Side-chain edits in a minibinder against DNA gyrase inhibitor

The target is DNA gyrase inhibitor: MNYEIKQEEKRTVAGFHLVGPWEQTVKKGFEQLMMWVDSKNIVPKEWVAVYYDNPDETPAEKLRCDTVVTVPGYFTLPENSEGVILTEITGGQYAVAVARVVGDDFAKPWYQFFNSLLQDSAYEMLPKPCFEVYLNNGAEDGYWDIEMYVAVQPKHH

The starting minibinder is: MTVSDILAKLFQLVFNIAYGDEEVTVDFDEIEEAIDELEDEDIRNKLRELSEEAKEAQDDGTVDKKFLQDILRFVIWYARQVAERQ

In silico complex, binder last:
């Protein structure tokens, strides 16, 4: 899988923090997010899922994710934004790959990405949350195009 | 061959068995020899467990996709150990 090493500025993000099995919470979280964005006339830059846990180490009912939109750094929550978090995705170096998801198998392109990163001779993965940016509406298009982000640093010799 | 090299080879093999993208074979005599030369007993023992399961997957031509997660868990744990020594 092809990827680029990019320097990313921090992202100011707003949306919902969810706990539970990701196959349920990500969908529910984006449904809640869409309602909030519409009701408050938010103009989102990006639609993002952030994954805070390793599914091997964390029981499904305790898995954490955020479903958020990227907003300007000066953004403040409107009145009546109950349950909405305003937070940041840290800046720094990221490996970034684009993939197409068919049949809702989001795991396959992530494992392809990790396989390519593990073979990288110059960079290693950092233990920071991974995230994905959604480039289209897969419900309408029959596929999802996503950008996948993994925090990295140069290998220490 | 380093710990990271071993993990990358095992993950590549298991990924390709699970998803069928490429034909990949691993020389497990080479892997086992590299593992035996590692000084850390806990690292050696865990890598032997992963290597044995990966060898079974290569011989059978099938694998539980959960094993990919098991390898990644060790990769991330090992990366953290290396970073904390720095």
């Amino acid at each position: 899988m092809n990827y680029e090493i990019k320097q990313e500025e921090k992202r100011t993000v707003a949306g919902f923090h969810l706990v539970g099995p990701w196959e349920q919470t990500v969908k529910k979280g984006f449904e809640q997010l869409m309602m909030w964005v519409d009701s408050k006339n938010i103009v989102p830059k990006e639609w993002v899922a952030v994954y805070y846990d390793n599914p091997d180490e964390t029981p499904a009912e305790k898995l954490r994710c955020d479903t958020v939109v990227t907003v300007p750094g000066y953004f403040t929550l409107p009145e009546n934004s109950e349950g909405v978090i305003l937070t940041e995705i840290t800046g720094g170096q990221y490996a970034v790959a684009v993939a197409r998801v068919v049949g809702d198998d989001f795991a396959k392109p992530w494992y392809q990405f990790f396989n390519s990163l593990l073979q990288d001779s110059a960079y290693e993965m950092l233990p920071k949350p991974c995230f994905e940016v959604y480039l289209n509406n897969g419900a309408e298009d029959g596929y999802w195009d996503i950008e996948m982000y993994v925090a990295v640093q140069p290998k220490h010799h | 061959m380093t710990v990271s090299d071993i993990l990358a080879k095992l993950f590549q093999l298991v990924f390709n068995i699970a998803y069928g993208d490429e034909e990949v074979t691993v020389d497990f005599d080479e892997i086992e020899e590299a593992i035996d030369e590692l000084e850390d007993e806990d690292i050696r023992n865990k890598l032997r467990e992963l290597s044995e399961e990966a060898k079974e997957a290569q011989d059978d031509g099938t694998v539980d996709k959960k094993f990919l997660q098991d390898i990644l868990r060790f990769v991330i744990w090992y990366a953290r150990q290396v970073a904390e020594r720095q």

All structures and effects on binding described here are computed predictions, not measurements.

The first step is D21E, in a binder loop, where the aspartate forms a salt bridge with target K108 and a hydrogen bond with target Q112. The variant is expected to be a stronger binder than the start and becomes the baseline. E21 keeps the salt bridge but gives up the hydrogen bond. Its extra methylene may let the carboxylate meet the lysine with less strain.

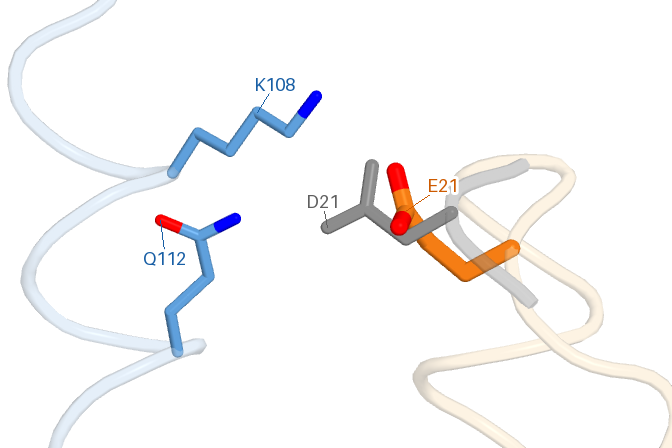
D21E beside target K108 and Q112, with the old side chain in gray, the new one in orange and target residues in blue. Each close-up shows one of several predicted models, with close polar atoms joined by dashes; only those that persist from model to model count as bonds in the text.

The next edit, I76W, replaces an isoleucine in binder helix 4 that has no consistent contact with the target. The expected result is a stronger binder, and the edit is kept. W76 lies against target F114, M125, L126, P127 and C130. Binder A79 also gains contact with target P127, while binder F15 loses target N115. The broad indole probably covers a largely nonpolar patch that isoleucine cannot reach.

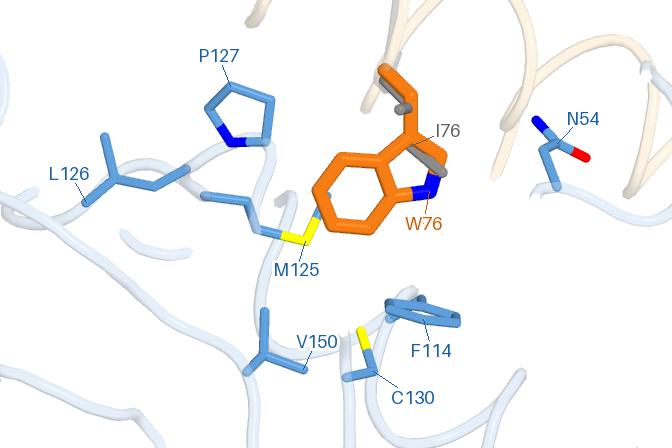
I76W with target F114, M125, L126, P127 and C130.

In binder helix 1, F11V replaces a phenylalanine nestled among target Y111, F114, N115 and L118. This design is expected to be a much weaker binder, so the baseline stands. No reliable bound arrangement emerges, leaving the valine's contacts unknown. A short, branched side chain presumably cannot span the surface that the ring covers.

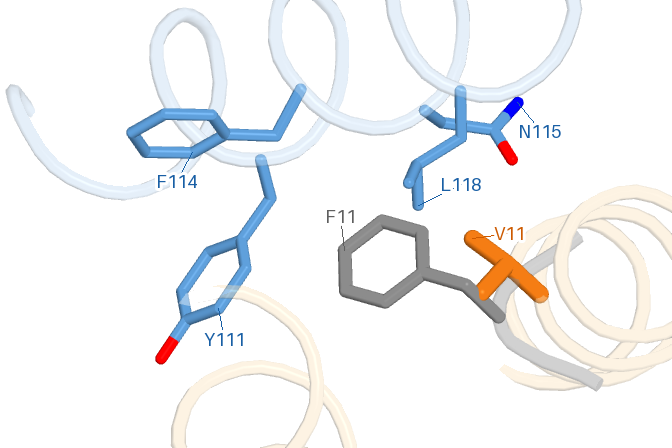
F11V with target Y111, F114, N115 and L118.

L72F changes a leucine in binder helix 4 that rests against the rings of target Y111 and F114. A much weaker binder is expected, and leucine stays. The variant cannot be placed on the target with confidence, so any explanation is tentative. Aromatic neighbors often suit phenylalanine, but its rigid ring may not fit the space available here.

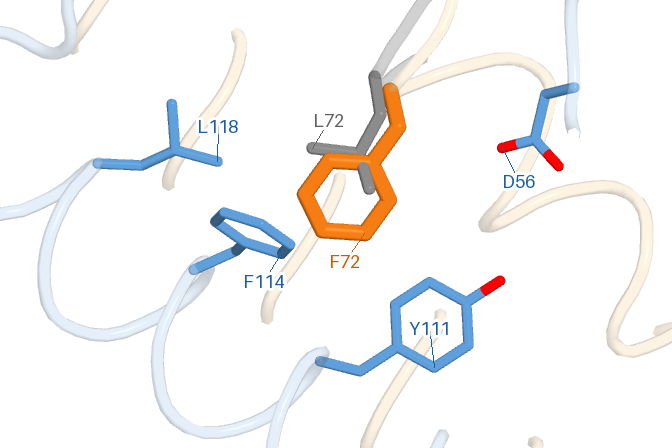
L72F with target D56, Y111, F114 and L118.

Near the end of binder helix 4, V82R puts arginine in place of a valine with no stable target contact. The variant is expected to be a stronger binder, and R82 joins E21 and W76 in the baseline. The arginine forms a salt bridge with target E124. Its length and positive charge appear to extend the interface to an acidic group that valine cannot engage.

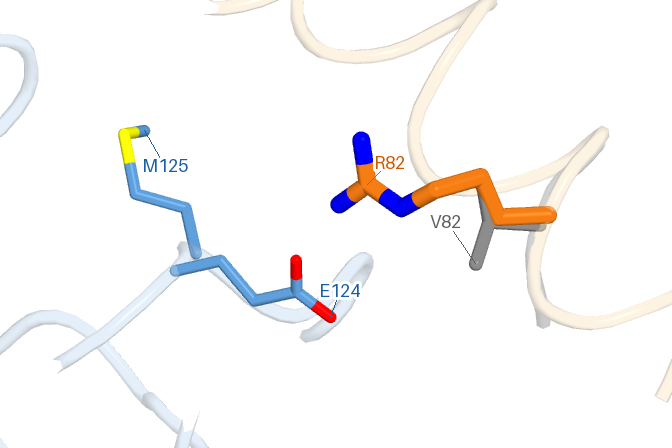
V82R with target E124 and M125.

Nearby, R80M replaces a binder arginine that makes a salt bridge with target E57 and leans on target P127. The product is expected to be a much weaker binder and is set aside. Methionine preserves the proline contact but cannot pair with the glutamate. This suggests that nonpolar contact alone is insufficient here, and that a positive charge near the target's acidic loop is useful.

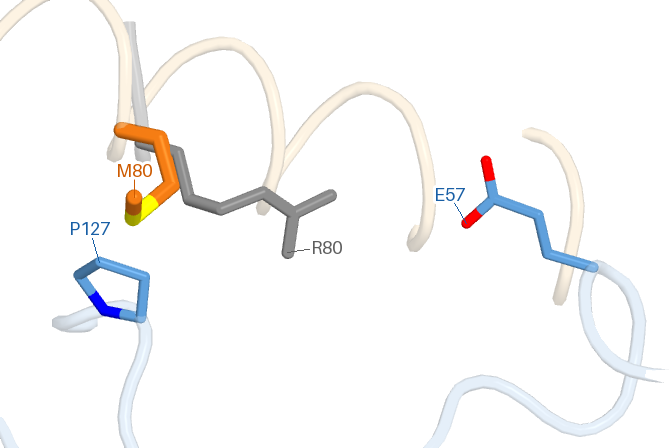
R80M with target E57 and P127.

The following step, F15Y, adds a hydroxyl to a ring in binder helix 1 that touches target Y111, Q112 and, in the current baseline, N115. The variant is expected to be a comparable binder, and the baseline keeps F15. Tyrosine meets the same residues, although binder Q12 loses contact with target N115. The shared ring seems to do the work, with no net benefit from the hydroxyl.

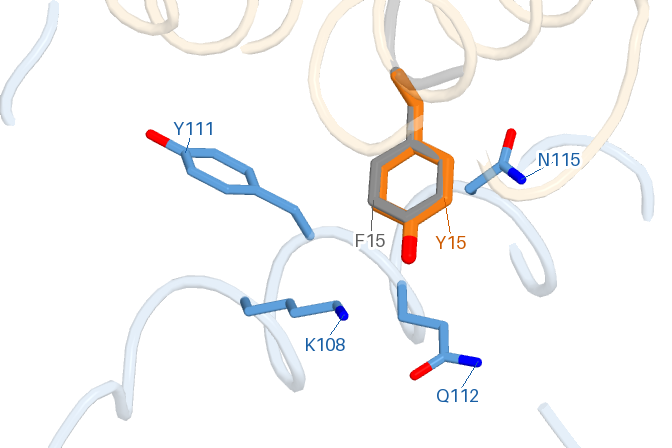
F15Y with target K108, Y111, Q112 and N115.

F11L returns to the binder phenylalanine that sits among target Y111, F114, N115 and L118. The expectation is a much weaker binder, so F11 remains. The prediction offers no dependable placement from which to read new contacts. Leucine is larger than valine and better suited to a helix, yet neither substitutes, which points to a need for the ring's size or flat shape.

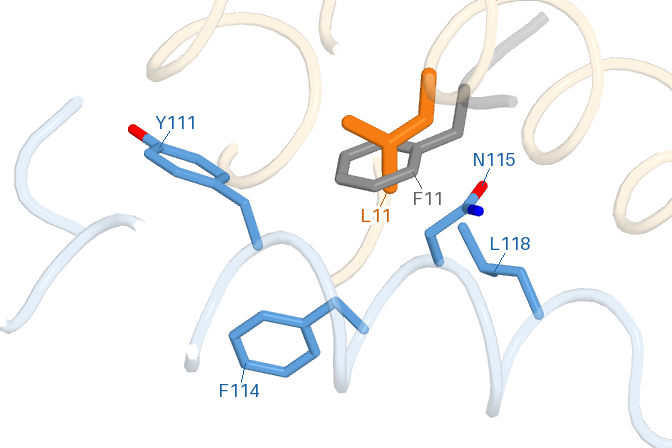
F11L with target Y111, F114, N115 and L118.

F15S puts a small polar side chain in place of the binder ring that contacts target Y111, Q112 and N115. It is expected to give a much weaker binder and is not carried forward. How this variant would sit on the target is uncertain. Since tyrosine is tolerated, the likely problem is the loss of the ring's broad surface more than the arrival of a hydroxyl.

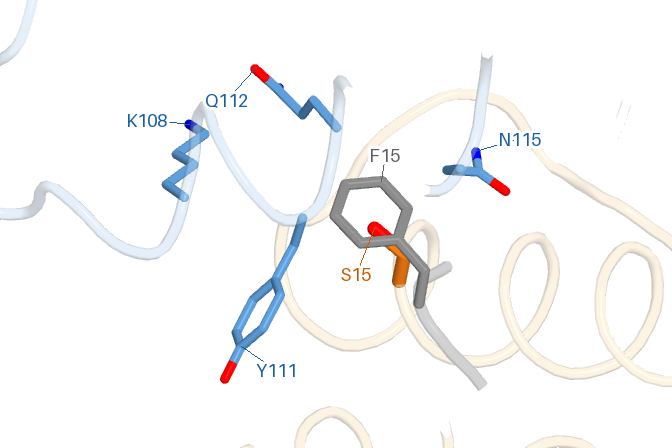
F15S with target K108, Y111, Q112 and N115.

In binder helix 4, W76V exchanges the tryptophan spanning target F114, M125, L126, P127 and C130 for valine. Relative to the baseline, this is expected to be a much weaker binder, and W76 is retained. Valine only grazes target P127, and the salt bridge between binder R80 and target E57 disappears. Uncovering most of the nonpolar patch is probably the main cost.

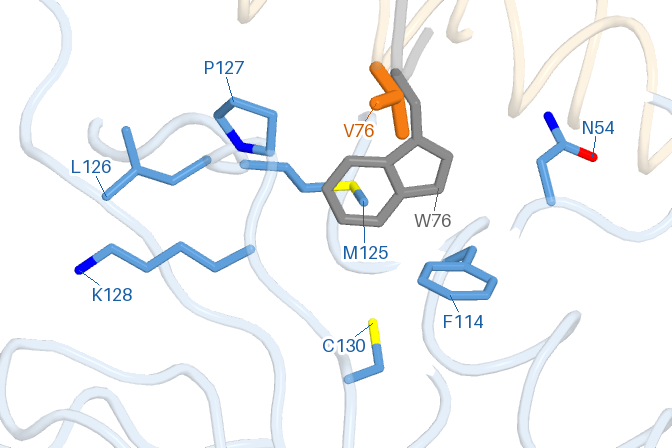
W76V with target F114, M125, L126, P127 and C130.

L72F is then applied to the baseline that now includes R82, where binder L72 still touches target Y111 and F114. It is again expected to be a much weaker binder, and the edit is dropped. This time the contacts can be read: F72 keeps the leucine's partners, but its surroundings shift. Binder F11, Q12 and Y19 lose target L118, N115 and Y111, respectively, while binder F15 gains target K108 and binder W76 gains target N54. The larger ring seems to be accommodated at the expense of helix 1.

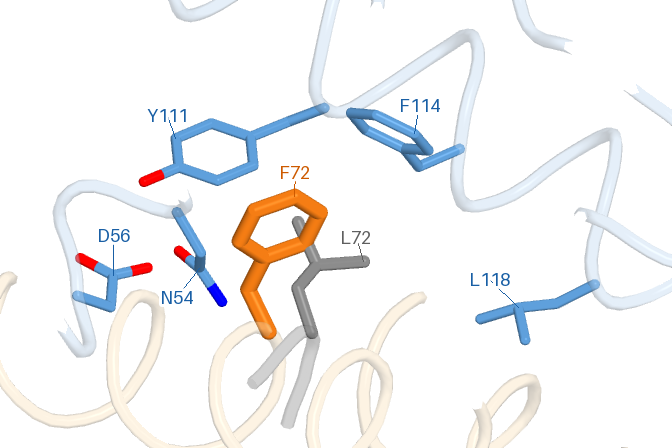
L72F with target N54, D56, Y111, F114 and L118.

W76T places threonine where the binder's indole covers target F114, M125, L126, P127 and C130. A much weaker binder is expected, leaving the baseline unchanged. T76 reaches only target P127, and binder R80 again loses its bridge to target E57. Threonine and valine are similar in shape but differ in polarity, so their shared outcome suggests that inadequate size is the problem.

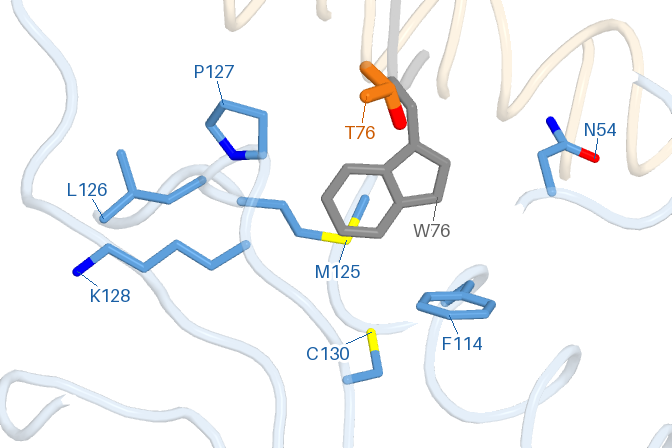
W76T with target F114, M125, L126, P127 and C130.

The next step, D70E, lengthens an aspartate in binder helix 4 that has a backbone-mediated hydrogen bond with target D56, but also lies near that residue's negative charge. This variant is expected to be a stronger binder and becomes the baseline. E70 rests against target D56 without the hydrogen bond, and the like charges remain close. Binder Q69 trades its contact with target D56 for hydrogen bonding to target N54 and contact with target P55, while binder R80 loses its bridge to target E57. The gain may come from a better fit of Q69 against the loop, and the R80 bridge itself appears dispensable in this setting.

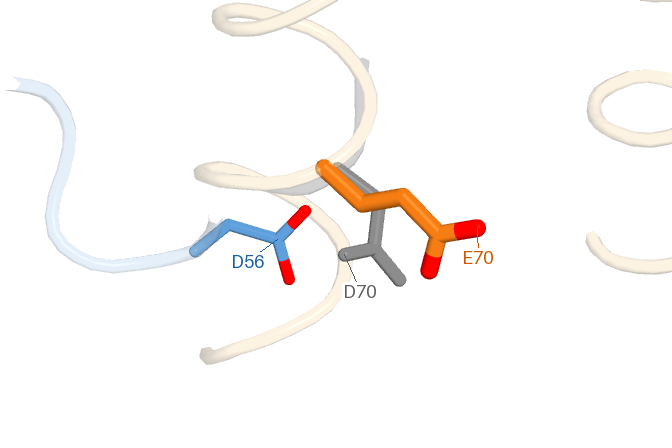
D70E with target D56.

L68Y introduces tyrosine in binder helix 4, where leucine touches target Y111. The design is expected to be a much weaker binder, so L68 stays. Y68 still meets target Y111, but binder F11 no longer does, and binder A8 and Q12 lose target Q119 and N115, respectively. As at position 72, added bulk appears to preserve a local contact while unseating helix 1.

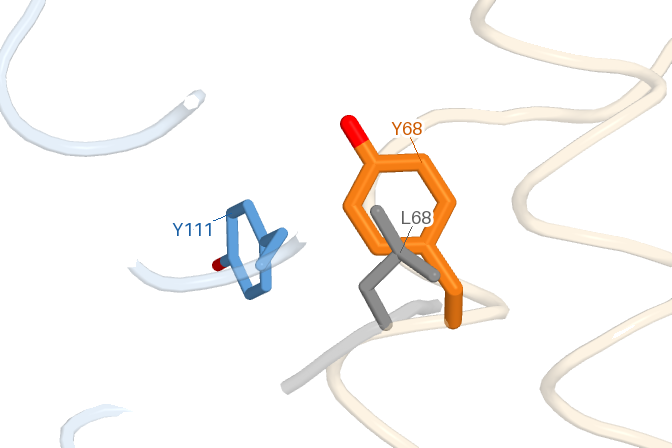
L68Y with target Y111.

R73W replaces an arginine in binder helix 4 that lies along target D56 and E57 and forms a salt bridge with D56. The variant is expected to be a weaker binder and is not kept. W73 contacts target N54 and E57 and donates a hydrogen bond to E57, but the salt bridge is gone. Binder Q69 also loses its hydrogen bonding to target N54, and binder A8 parts from target Q119. The indole's new contacts probably do not repay the lost charge pairing and the disturbance around it.

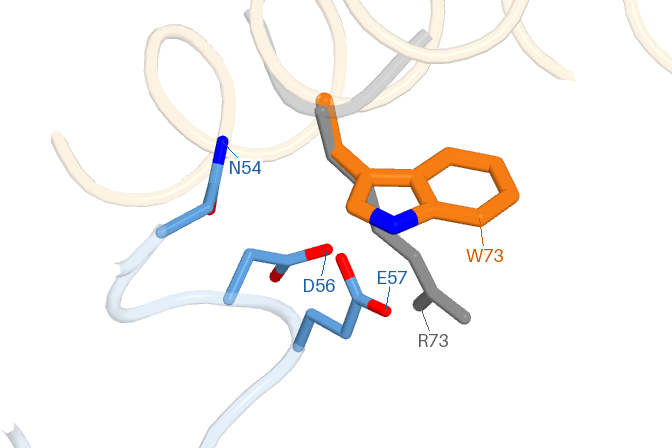
R73W with target N54, D56 and E57.

The best design in the series carries D21E, D70E, I76W and V82R. Its interface is predicted with confidence, and it is expected to be a much stronger binder than the start.

Its sequence is: MTVSDILAKLFQLVFNIAYGEEEVTVDFDEIEEAIDELEDEDIRNKLRELSEEAKEAQDDGTVDKKFLQEILRFVWWYARQRAERQ

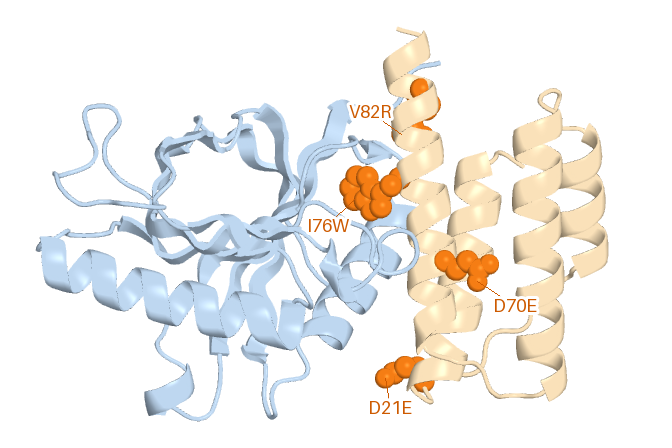
The whole final complex, with the target in pale blue, the binder in pale orange and side chains that differ from the start as orange spheres.

The predictions favor a binder that fits closely against the target helix bearing Y111, F114, N115 and L118 and also covers the neighboring patch around P127. On the binder, that means phenylalanine at 11, phenylalanine or tyrosine at 15, and tryptophan at 76. Binder positions 68 and 72 favor leucine over the aromatic residues tried, apparently because it leaves room for helix 1 to settle.

Around this core, the predictions favor long charged side chains: binder E21 facing target K108, binder R82 facing target E124, and binder R73 and R80 near the target's acidic D56 and E57. Glutamate is also preferred to aspartate at binder position 70, despite the nearby like charge, perhaps through its effect on binder Q69. The changes to avoid are shrinking the aromatic anchors, crowding positions 68 and 72 with rings, and replacing the arginines beside the acidic loop with uncharged hydrophobic residues.